# Editing a nanobody against an AraC/XylS-type helix-turn-helix protein

The target is an HTH araC/xylS-type domain-containing protein from Hydrocarboniphaga effusa.

Target sequence: MNRLDGDPGASVAASRRASGTSLRMLEARAFIEAHFTHPITPTRIARHVGLATPLLNREFQRAFGESPRQVLMNCRMRAAHDRLADGTPTTEVALQVGYHSDRTFAADYRKWLSAAQ

Starting nanobody (numbered sequentially, like the target, rather than by an antibody scheme): QVQLQESGGGLVQAGGSLRLSCAASGTIFDVYVDGWYRQAPGKQREWVAGINDFGNTRYADFVKGRFTISRDNAKNTVFLQMNSLKPEDTAVYYCNRLDLRGPSGRLPWGKGTQVTVSS

Predicted structure:
């Protein structure tokens, strides 16, 4: 008689690895969310959490299903969306959310809007 | 807390130049944008130019290369160099600072500095 065993050992081991990585990844995400208006890079984020950049990129994707750059863009675009809704001019909003180019901002914003479903 | 004071306005002929100053005093913000705004009689205040805490700058379309915003961090002062002035630039000019991360947001508006461009 075989008991289907959810393999608690494997599940616990996966949880431990994810938890350890998740703590640094939660710190990395919090750093992005606190500094999204600044020109932060994956290297700067990796330095913040004490990881090599390739390791940050890989583990961040695994933890969140998104790259650090994608999370940064989403933070910027959510903030931009709210400020545009308040009537703030597009060029002023681009500056506020860390863009140096209106053209790049507009392109990224249109892309972000269309990706909502 | 942080207080901003505008100066440098005046009367100038069309085609002339002025340099506005915005002196900041008080607590330093980590993440912020400084801006120049203007308000002509009977009109809403409109954004002219901005500079963020790491030096990136943007301008309203009507500026068309005539104005330059800059900052002297040592003096905690923001400037607006206005060249090729037109009668349409006549307004009270204000500077302001917006905290981008906190709930406090925009500082109170000052008295501004009058710019008058005669034709």
């Amino acid at each position: 008689m075989n008991r289907l065993d959810g393999d608690p050992g494997a599940s616990v081991a996966a949880s431990r690895r994810a938890s350890g990585t998740s703590l640094r990844m939660l710190e990395a995400r919090a750093f992005i969310e606190a500094h999204f208006t600044h020109p932060i890079t994956p290297t700067r984020i990796a330095r913040h959490v004490g990881l090599a950049t390739p390791l940050l990129n890989r583990e961040f994707q695994r933890a969140f299903g998104e790259s650090p750059r994608q999370v940064l863009m989403n933070c910027r675009m959510r903030a931009a969306h709210d400020r545009l809704a308040d009537g703030t001019p597009t060029t002023e909003v681009a500056l506020q959310v860390g863009y140096h180019s209106d053209r790049t901002f507009a392109a990224d914003y249109r892309k972000w809007l269309s990706a909502a479903q | 807390q942080v207080q901003l004071q505008e100066s440098g306005g005046g009367l100038v002929q069309a085609g002339g130049s002025l340099r506005l100053s915005c002196a900041a005093s008080g607590t330093i913000f980590d993440v912020y944008v400084d801006g120049w705004y203007r308000q002509a009689p009977g009109k809403q205040r409109e954004w002219v130019a901005g500079i963020n805490d790491f030096g990136n700058t943007r301008y309203a379309d009507f500026v068309k290369g005539r104005f330059t915003i800059s900052r002297d961090n040592a003096k905690n002062t923001v400037f607006l160099q206005m060249n090729s002035l037109k009668p349409e630039d006549t307004a009270v000019y204000y500077c302001n600072r917006l905290d981008l991360r906190g709930p406090s947001g925009r500082l109170p508006w000052g008295k501004g500095t009058q710019v008058t461009v005669s034709s």

Every structure and every effect on binding described here comes from computation, not experiment.

## Leu98Pro

Leu98Pro is predicted to be unfavorable for binding the target. In the starting design, our first baseline, Leu98 of the binder's CDR3 rests against target Gln96. The mutant has no reliable modelled placement. Proline restricts the backbone and removes its amide hydrogen, so it may distort the loop.

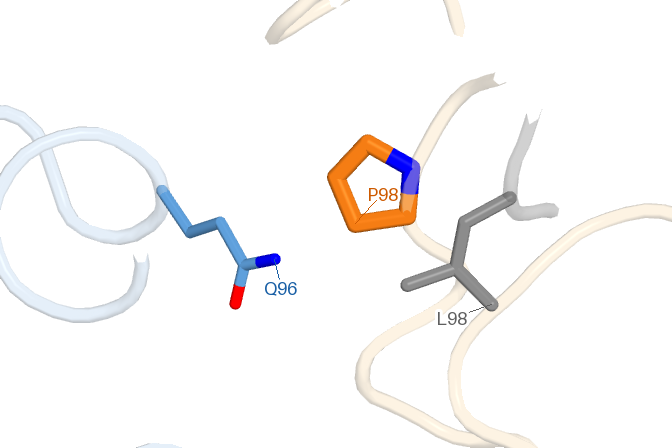
Leu98Pro beside target Gln96, with the old side chain in gray, the new one in orange and the target in blue. Here and below, any dashes link polar atoms that lie close in one sampled model; the description keeps to bonds found in a majority of the models.

## Ile51Tyr

According to the prediction, Ile51Tyr makes the binder worse at holding the target. Ile51, in CDR2, only grazes target Leu95, yet the mutant cannot be placed with confidence. That faint contact explains little; perhaps the bulky ring disturbs the loop's own packing.

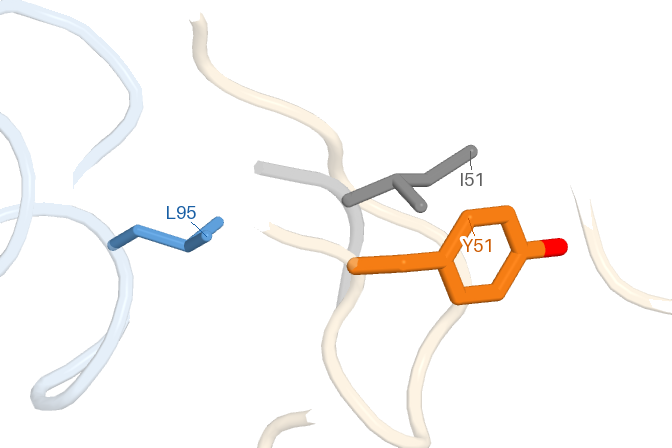
Ile51Tyr with target Leu95.

## Asn52Ile and Arg101Asn

The computed effect of Asn52Ile with Arg101Asn is strongly unfavorable. Asn52 in CDR2 lies against target Leu95, while Arg101 in CDR3 just brushes target Ala34 and His35. No dependable complex emerges. Isoleucine might seem a natural partner for leucine, but with both edits present we cannot judge either alone.

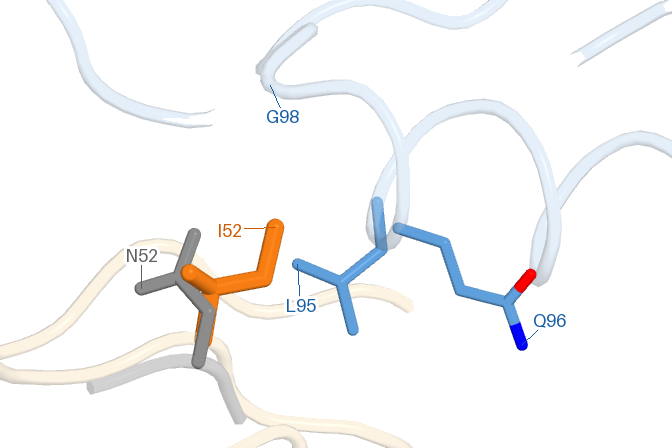
Asn52Ile near target Leu95, Gln96 and Gly98, with the mutant laid onto the baseline's pose.

## Gly50Glu, Arg58Lys and Arg106Pro

Gly50Glu, Arg58Lys and Arg106Pro together are predicted to be very unfavorable. In CDR2, Gly50 skims target Leu95, and Arg58 lies along target Thr91, Leu95 and His100, hydrogen-bonding to the His100 backbone and forming a salt bridge with Asp102. Arg106 in CDR3 pairs with target Glu92.

The mutant's position is uncertain. Proline cannot keep the Glu92 salt bridge, lysine offers fewer hydrogen-bonding options than arginine, and glutamate puts bulk and charge beside a leucine. Any of these could contribute.

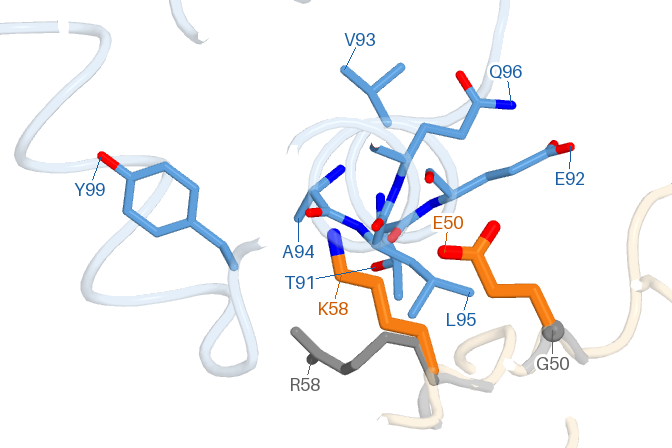
Arg58Lys and Gly50Glu near target Thr91, Glu92 and Leu95, with the mutant superimposed on the baseline's pose.

## Phe54Leu and Leu98Arg

According to the prediction, Phe54Leu with Leu98Arg makes the binder better at holding the target. Phe54 in CDR2 covers target His38 and Pro39, whereas leucine keeps only His38. Position 98 gives up its packing on target Gln96 and brings a positive charge near target Arg83.

Less packing and neighboring like charges would usually count against a design, so the contacts do not explain this gain. Both edits enter the baseline.

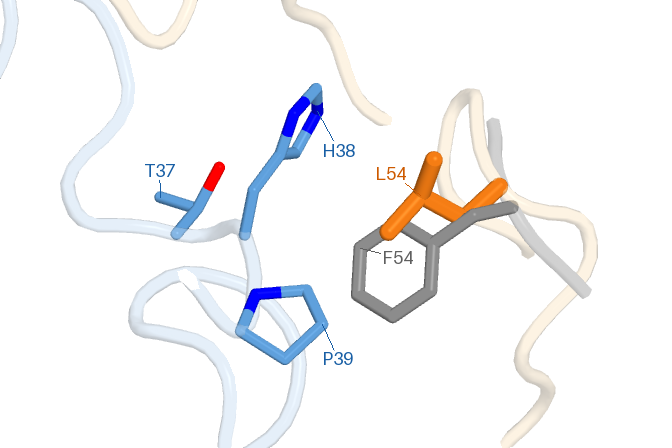
Phe54Leu with target Thr37, His38 and Pro39.

## Asn56Arg

The computed effect of Asn56Arg on binding is essentially nil. Asn56 in CDR2 touches target His100. Arginine keeps that contact, reaches target Leu95, and hydrogen-bonds to His100 and the backbone of target Gly98. The cost of immobilizing a long, flexible side chain may cancel these additions. The baseline keeps Asn56.

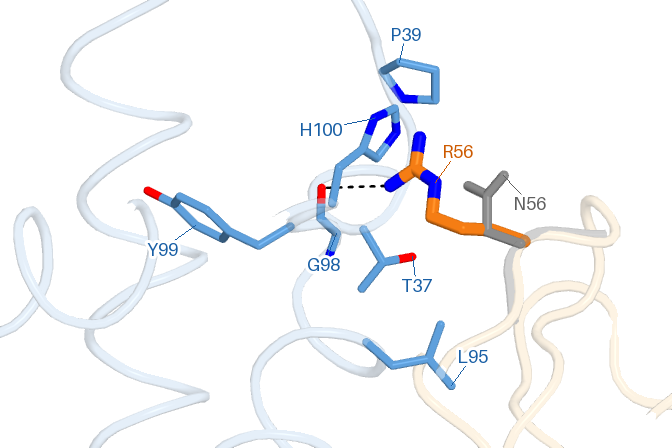
Asn56Arg with target Leu95, Gly98, Tyr99 and His100.

## Asn52Lys and Leu100Arg

Asn52Lys with Leu100Arg is predicted to be highly unfavorable. In the baseline, Asn52 meets target Leu95, and Leu100 of CDR3 sits against target Thr37 and Gln96. The mutant finds no convincing orientation. Both edits put long, charged side chains at uncharged packing sites, a plausible problem at either position.

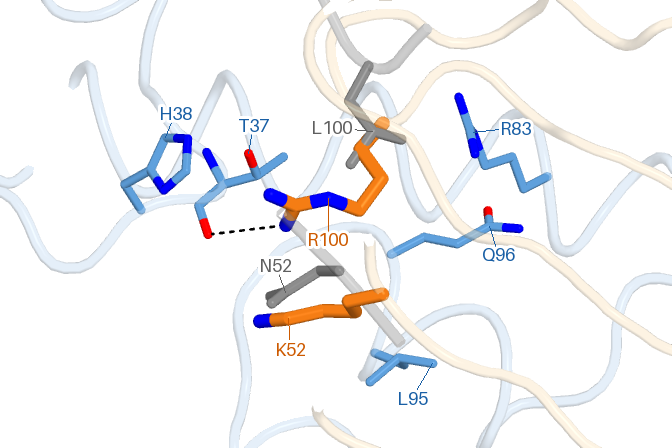
Leu100Arg and Asn52Lys with target Thr37, Arg83, Leu95 and Gln96.

## Leu54Ser and Arg58Thr

According to the prediction, Leu54Ser with Arg58Thr leaves the binder much worse at holding the target. Leu54 normally contacts target His38, and Arg58 stretches across target Thr91 and Leu95 to the His100 backbone and Asp102. The mutant has no trustworthy placement. Small polar replacements probably leave too little surface to support CDR2, though their effects cannot be separated.

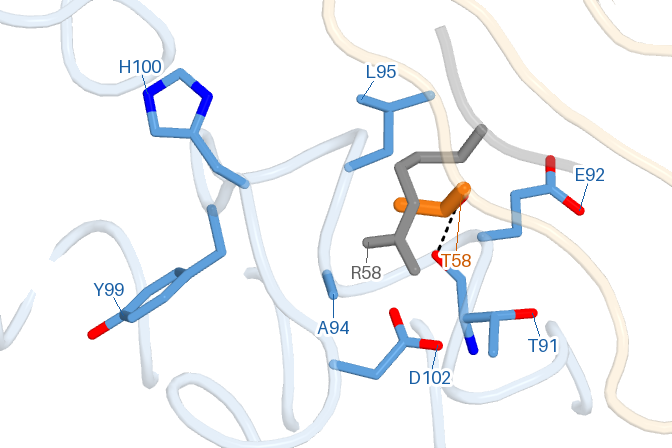
Arg58Thr with target Thr91, Leu95, His100 and Asp102.

## Val31Ile

The computed effect of Val31Ile on binding is favorable. Val31 in CDR1 touches target His38; isoleucine keeps that contact and extends to target His35. Binder Leu54 also gains contact with target Pro39. The extra carbon appears to fill space beside the histidines while preserving valine's branched, nonpolar character. Ile31 joins the baseline.

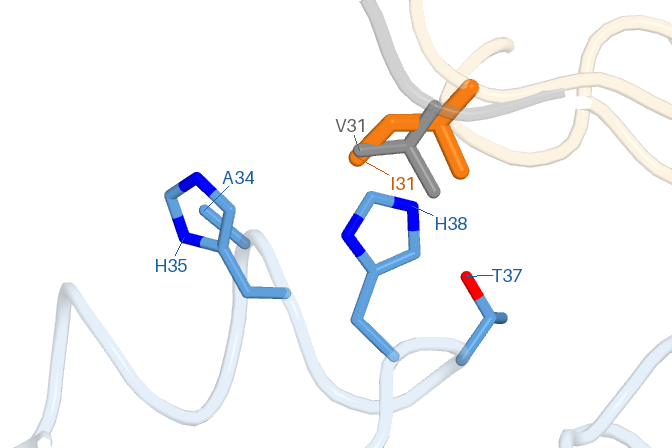
Val31Ile with target Ala34, His35, Thr37 and His38.

## Asn56Arg alongside Ile31

On this baseline, Asn56Arg is predicted to have almost no effect. Where asparagine only touches target His100, arginine adds a hydrogen bond to it and packs against target Leu95. Elsewhere, binder Arg98 settles against target Arg83, while binder Leu54 loses target Pro39. New contacts need not add up to a better interface, and Asn56 stays.

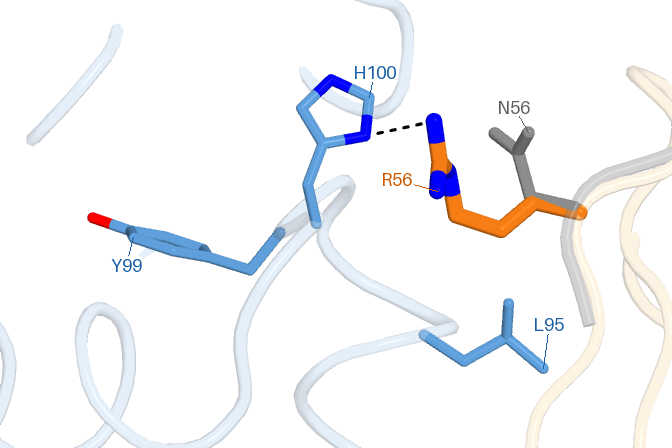
Asn56Arg with target Leu95, Tyr99 and His100.

## Arg101Phe

According to the prediction, Arg101Phe makes the binder far worse at holding the target. Arg101 hardly reaches target Ala34, whereas phenylalanine packs against it. Binder Arg58 even gains contact with target His100 and a hydrogen bond to the Tyr99 backbone. These contacts do not account for the loss; a rigid, hydrophobic ring may simply suit this part of CDR3 poorly.

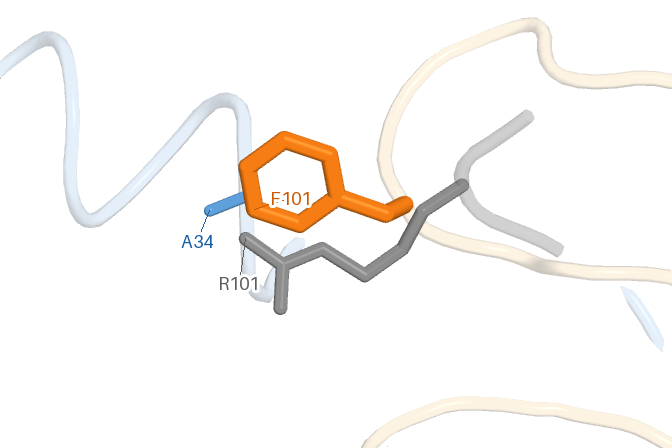
Arg101Phe with target Ala34.

## Ile31Val, Asn56Val and Leu100Met

The combined effect of Ile31Val, Asn56Val and Leu100Met is computed to be unfavorable. Returning to Val31 loses target His35 while keeping His38. Val56 adds target Leu95 to the existing His100 contact, and Met100 keeps target Gln96 but loses Thr37. Undoing the helpful Val31Ile edit probably contributes, although the other edits may matter too.

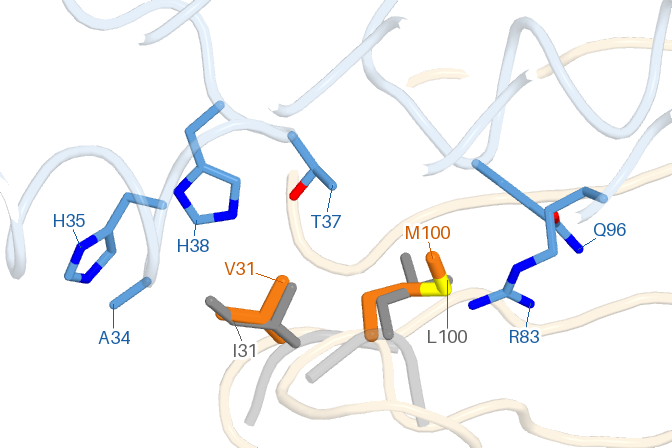
Ile31Val and Leu100Met with target His35, Thr37, His38 and Gln96.

## Arg98Asn

Arg98Asn is predicted to be strongly unfavorable. Arg98 sits near target Arg83, so removing its charge might be expected to relieve repulsion. Instead, the complex can no longer be modelled with confidence. Both leucine and arginine support a well-defined complex here, which suggests that the site benefits from a projecting hydrocarbon segment that asparagine and proline lack.

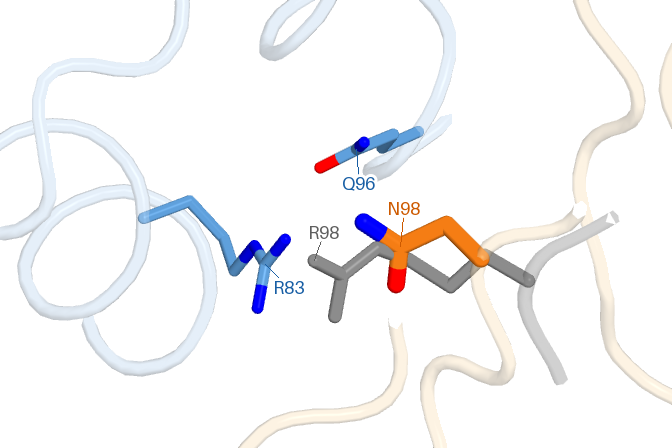
Arg98Asn with target Arg83 and Gln96.

## Asn52Asp

According to the prediction, Asn52Asp makes the binder much worse at holding the target. Asn52 rests against target Leu95, and with aspartate no reliable arrangement is found. The shape hardly changes, but a hydrogen-bond donor disappears and a negative charge arrives beside a nonpolar residue. Since the mutants carrying isoleucine or lysine here also fare badly, the small, neutral amide itself may be important.

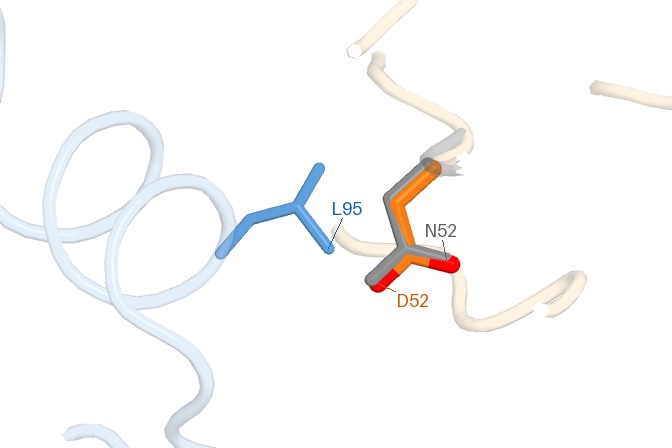
Asn52Asp beside target Leu95, with the mutant overlaid on the baseline's pose.

## Asn56Arg, Arg58Met and Arg101Gly

The computed effect of Asn56Arg, Arg58Met and Arg101Gly together is favorable. Arg56 again adds packing on target Leu95 and a hydrogen bond to target His100. Met58 gives up arginine's salt bridge with target Asp102, but retains Thr91 and Leu95 and spreads onto Ala94, His100 and Ser101. Gly101 makes no lasting contact, where arginine only grazed target Ala34.

Asn56Arg alone changes little, so the gain probably involves the other edits or their combination. Methionine's flexible, nonpolar chain plausibly suits this patch, but no mutant isolates it. All three edits pass into the baseline.

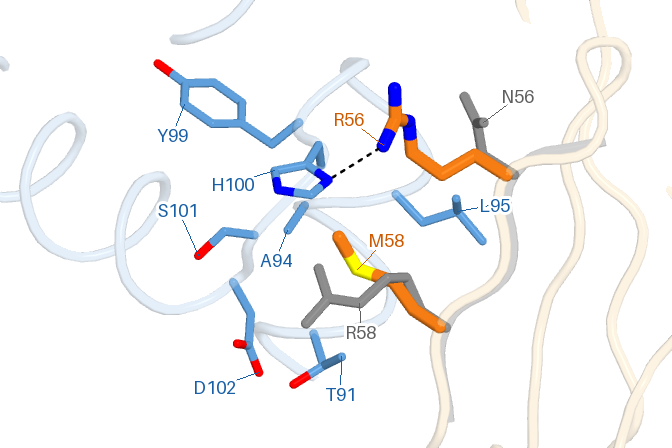
Arg58Met and Asn56Arg with target Thr91, Ala94, Leu95, His100, Ser101 and Asp102.

## Gly50Thr, Leu54Gly and Tyr59Phe

Gly50Thr, Leu54Gly and Tyr59Phe, all in CDR2, are together predicted to be very unfavorable. Leu54 covers target His38 and Pro39, while Gly50 and Tyr59 only skim target Leu95 and Thr91, respectively. The mutant's placement is unresolved. Removing the leucine side chain is a likely cost, but crowding at position 50 or losing the tyrosine hydroxyl could also matter.

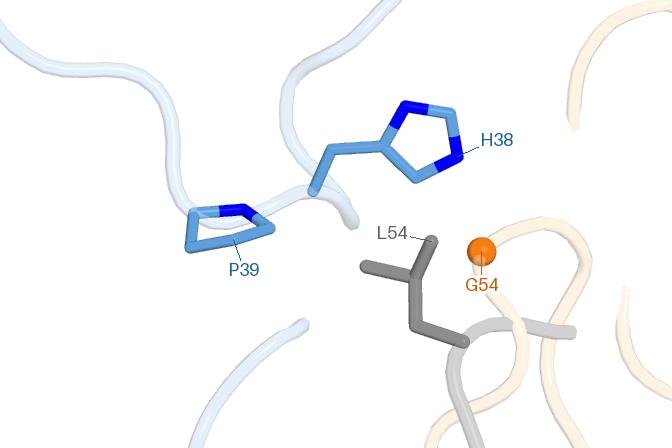
Leu54Gly with target His38 and Pro39.

## Val33Thr and Leu100Tyr

According to the prediction, Val33Thr with Leu100Tyr makes the binder worse at holding the target. In CDR1, Thr33 keeps valine's contact with target Leu95 and adds Gln96. Tyr100 retains leucine's contacts with target Thr37 and Gln96 and hydrogen-bonds to the Gln96 backbone. The contacts alone do not explain the decline, though shielding new hydroxyl groups from water may cost more than they return.

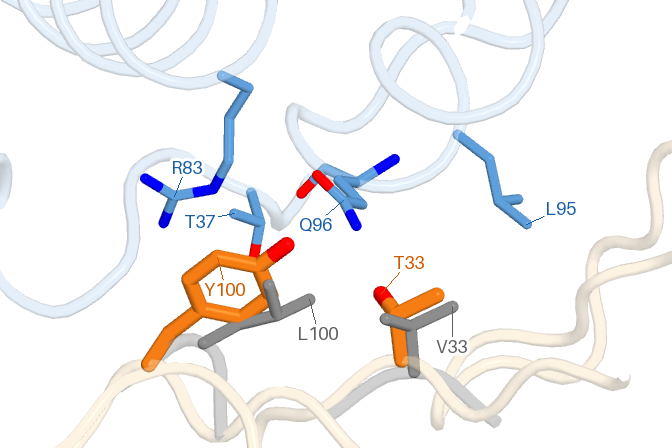
Leu100Tyr and Val33Thr with target Thr37, Leu95 and Gln96.

## The resulting design

The best design carries Val31Ile, Phe54Leu, Asn56Arg, Arg58Met, Leu98Arg and Arg101Gly. Its interface is modelled with confidence, and it is predicted to bind far better than the starting nanobody.

Final sequence: QVQLQESGGGLVQAGGSLRLSCAASGTIFDIYVDGWYRQAPGKQREWVAGINDLGRTMYADFVKGRFTISRDNAKNTVFLQMNSLKPEDTAVYYCNRRDLGGPSGRLPWGKGTQVTVSS

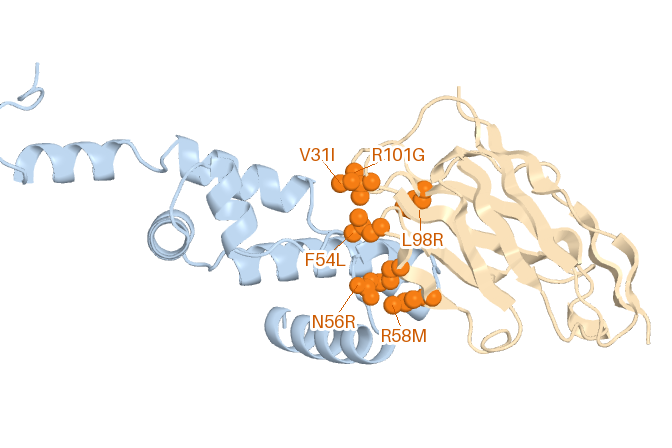
The whole final complex, with the target in pale blue, the binder in pale orange and the side chains that differ from the start as orange spheres.

## What this target wants from a binder

The predictions favor close, largely uncharged packing around target Leu95, supplied by binder Val33, Asn52 and Met58, with Arg56 reaching across to target His100. Position 52 appears to need its neutral amide. Position 58 accommodates a long side chain, and the salt bridge to target Asp102 is dispensable in the best combination.

Around target His35, Thr37, His38 and Pro39, they favor medium-sized nonpolar side chains: binder Ile31, Leu54 and Leu100. Ile31 has the clearest individual support. Binder Arg98 is preferred over asparagine despite its proximity to target Arg83.

The best design also retains binder Asp53's hydrogen bond to target His38, and surrounds target Glu92 with a hydrogen bond from Tyr37, packing from Trp47 and a salt bridge from Arg106. None of these is tested by an edit of its own.

The predictions disfavor aspartate at binder position 52, proline or asparagine at 98, and aromatic rings at 51 or 101. More tentatively, because the evidence comes from combined edits, they discourage enlarging Gly50, shrinking Leu54 or replacing Leu100.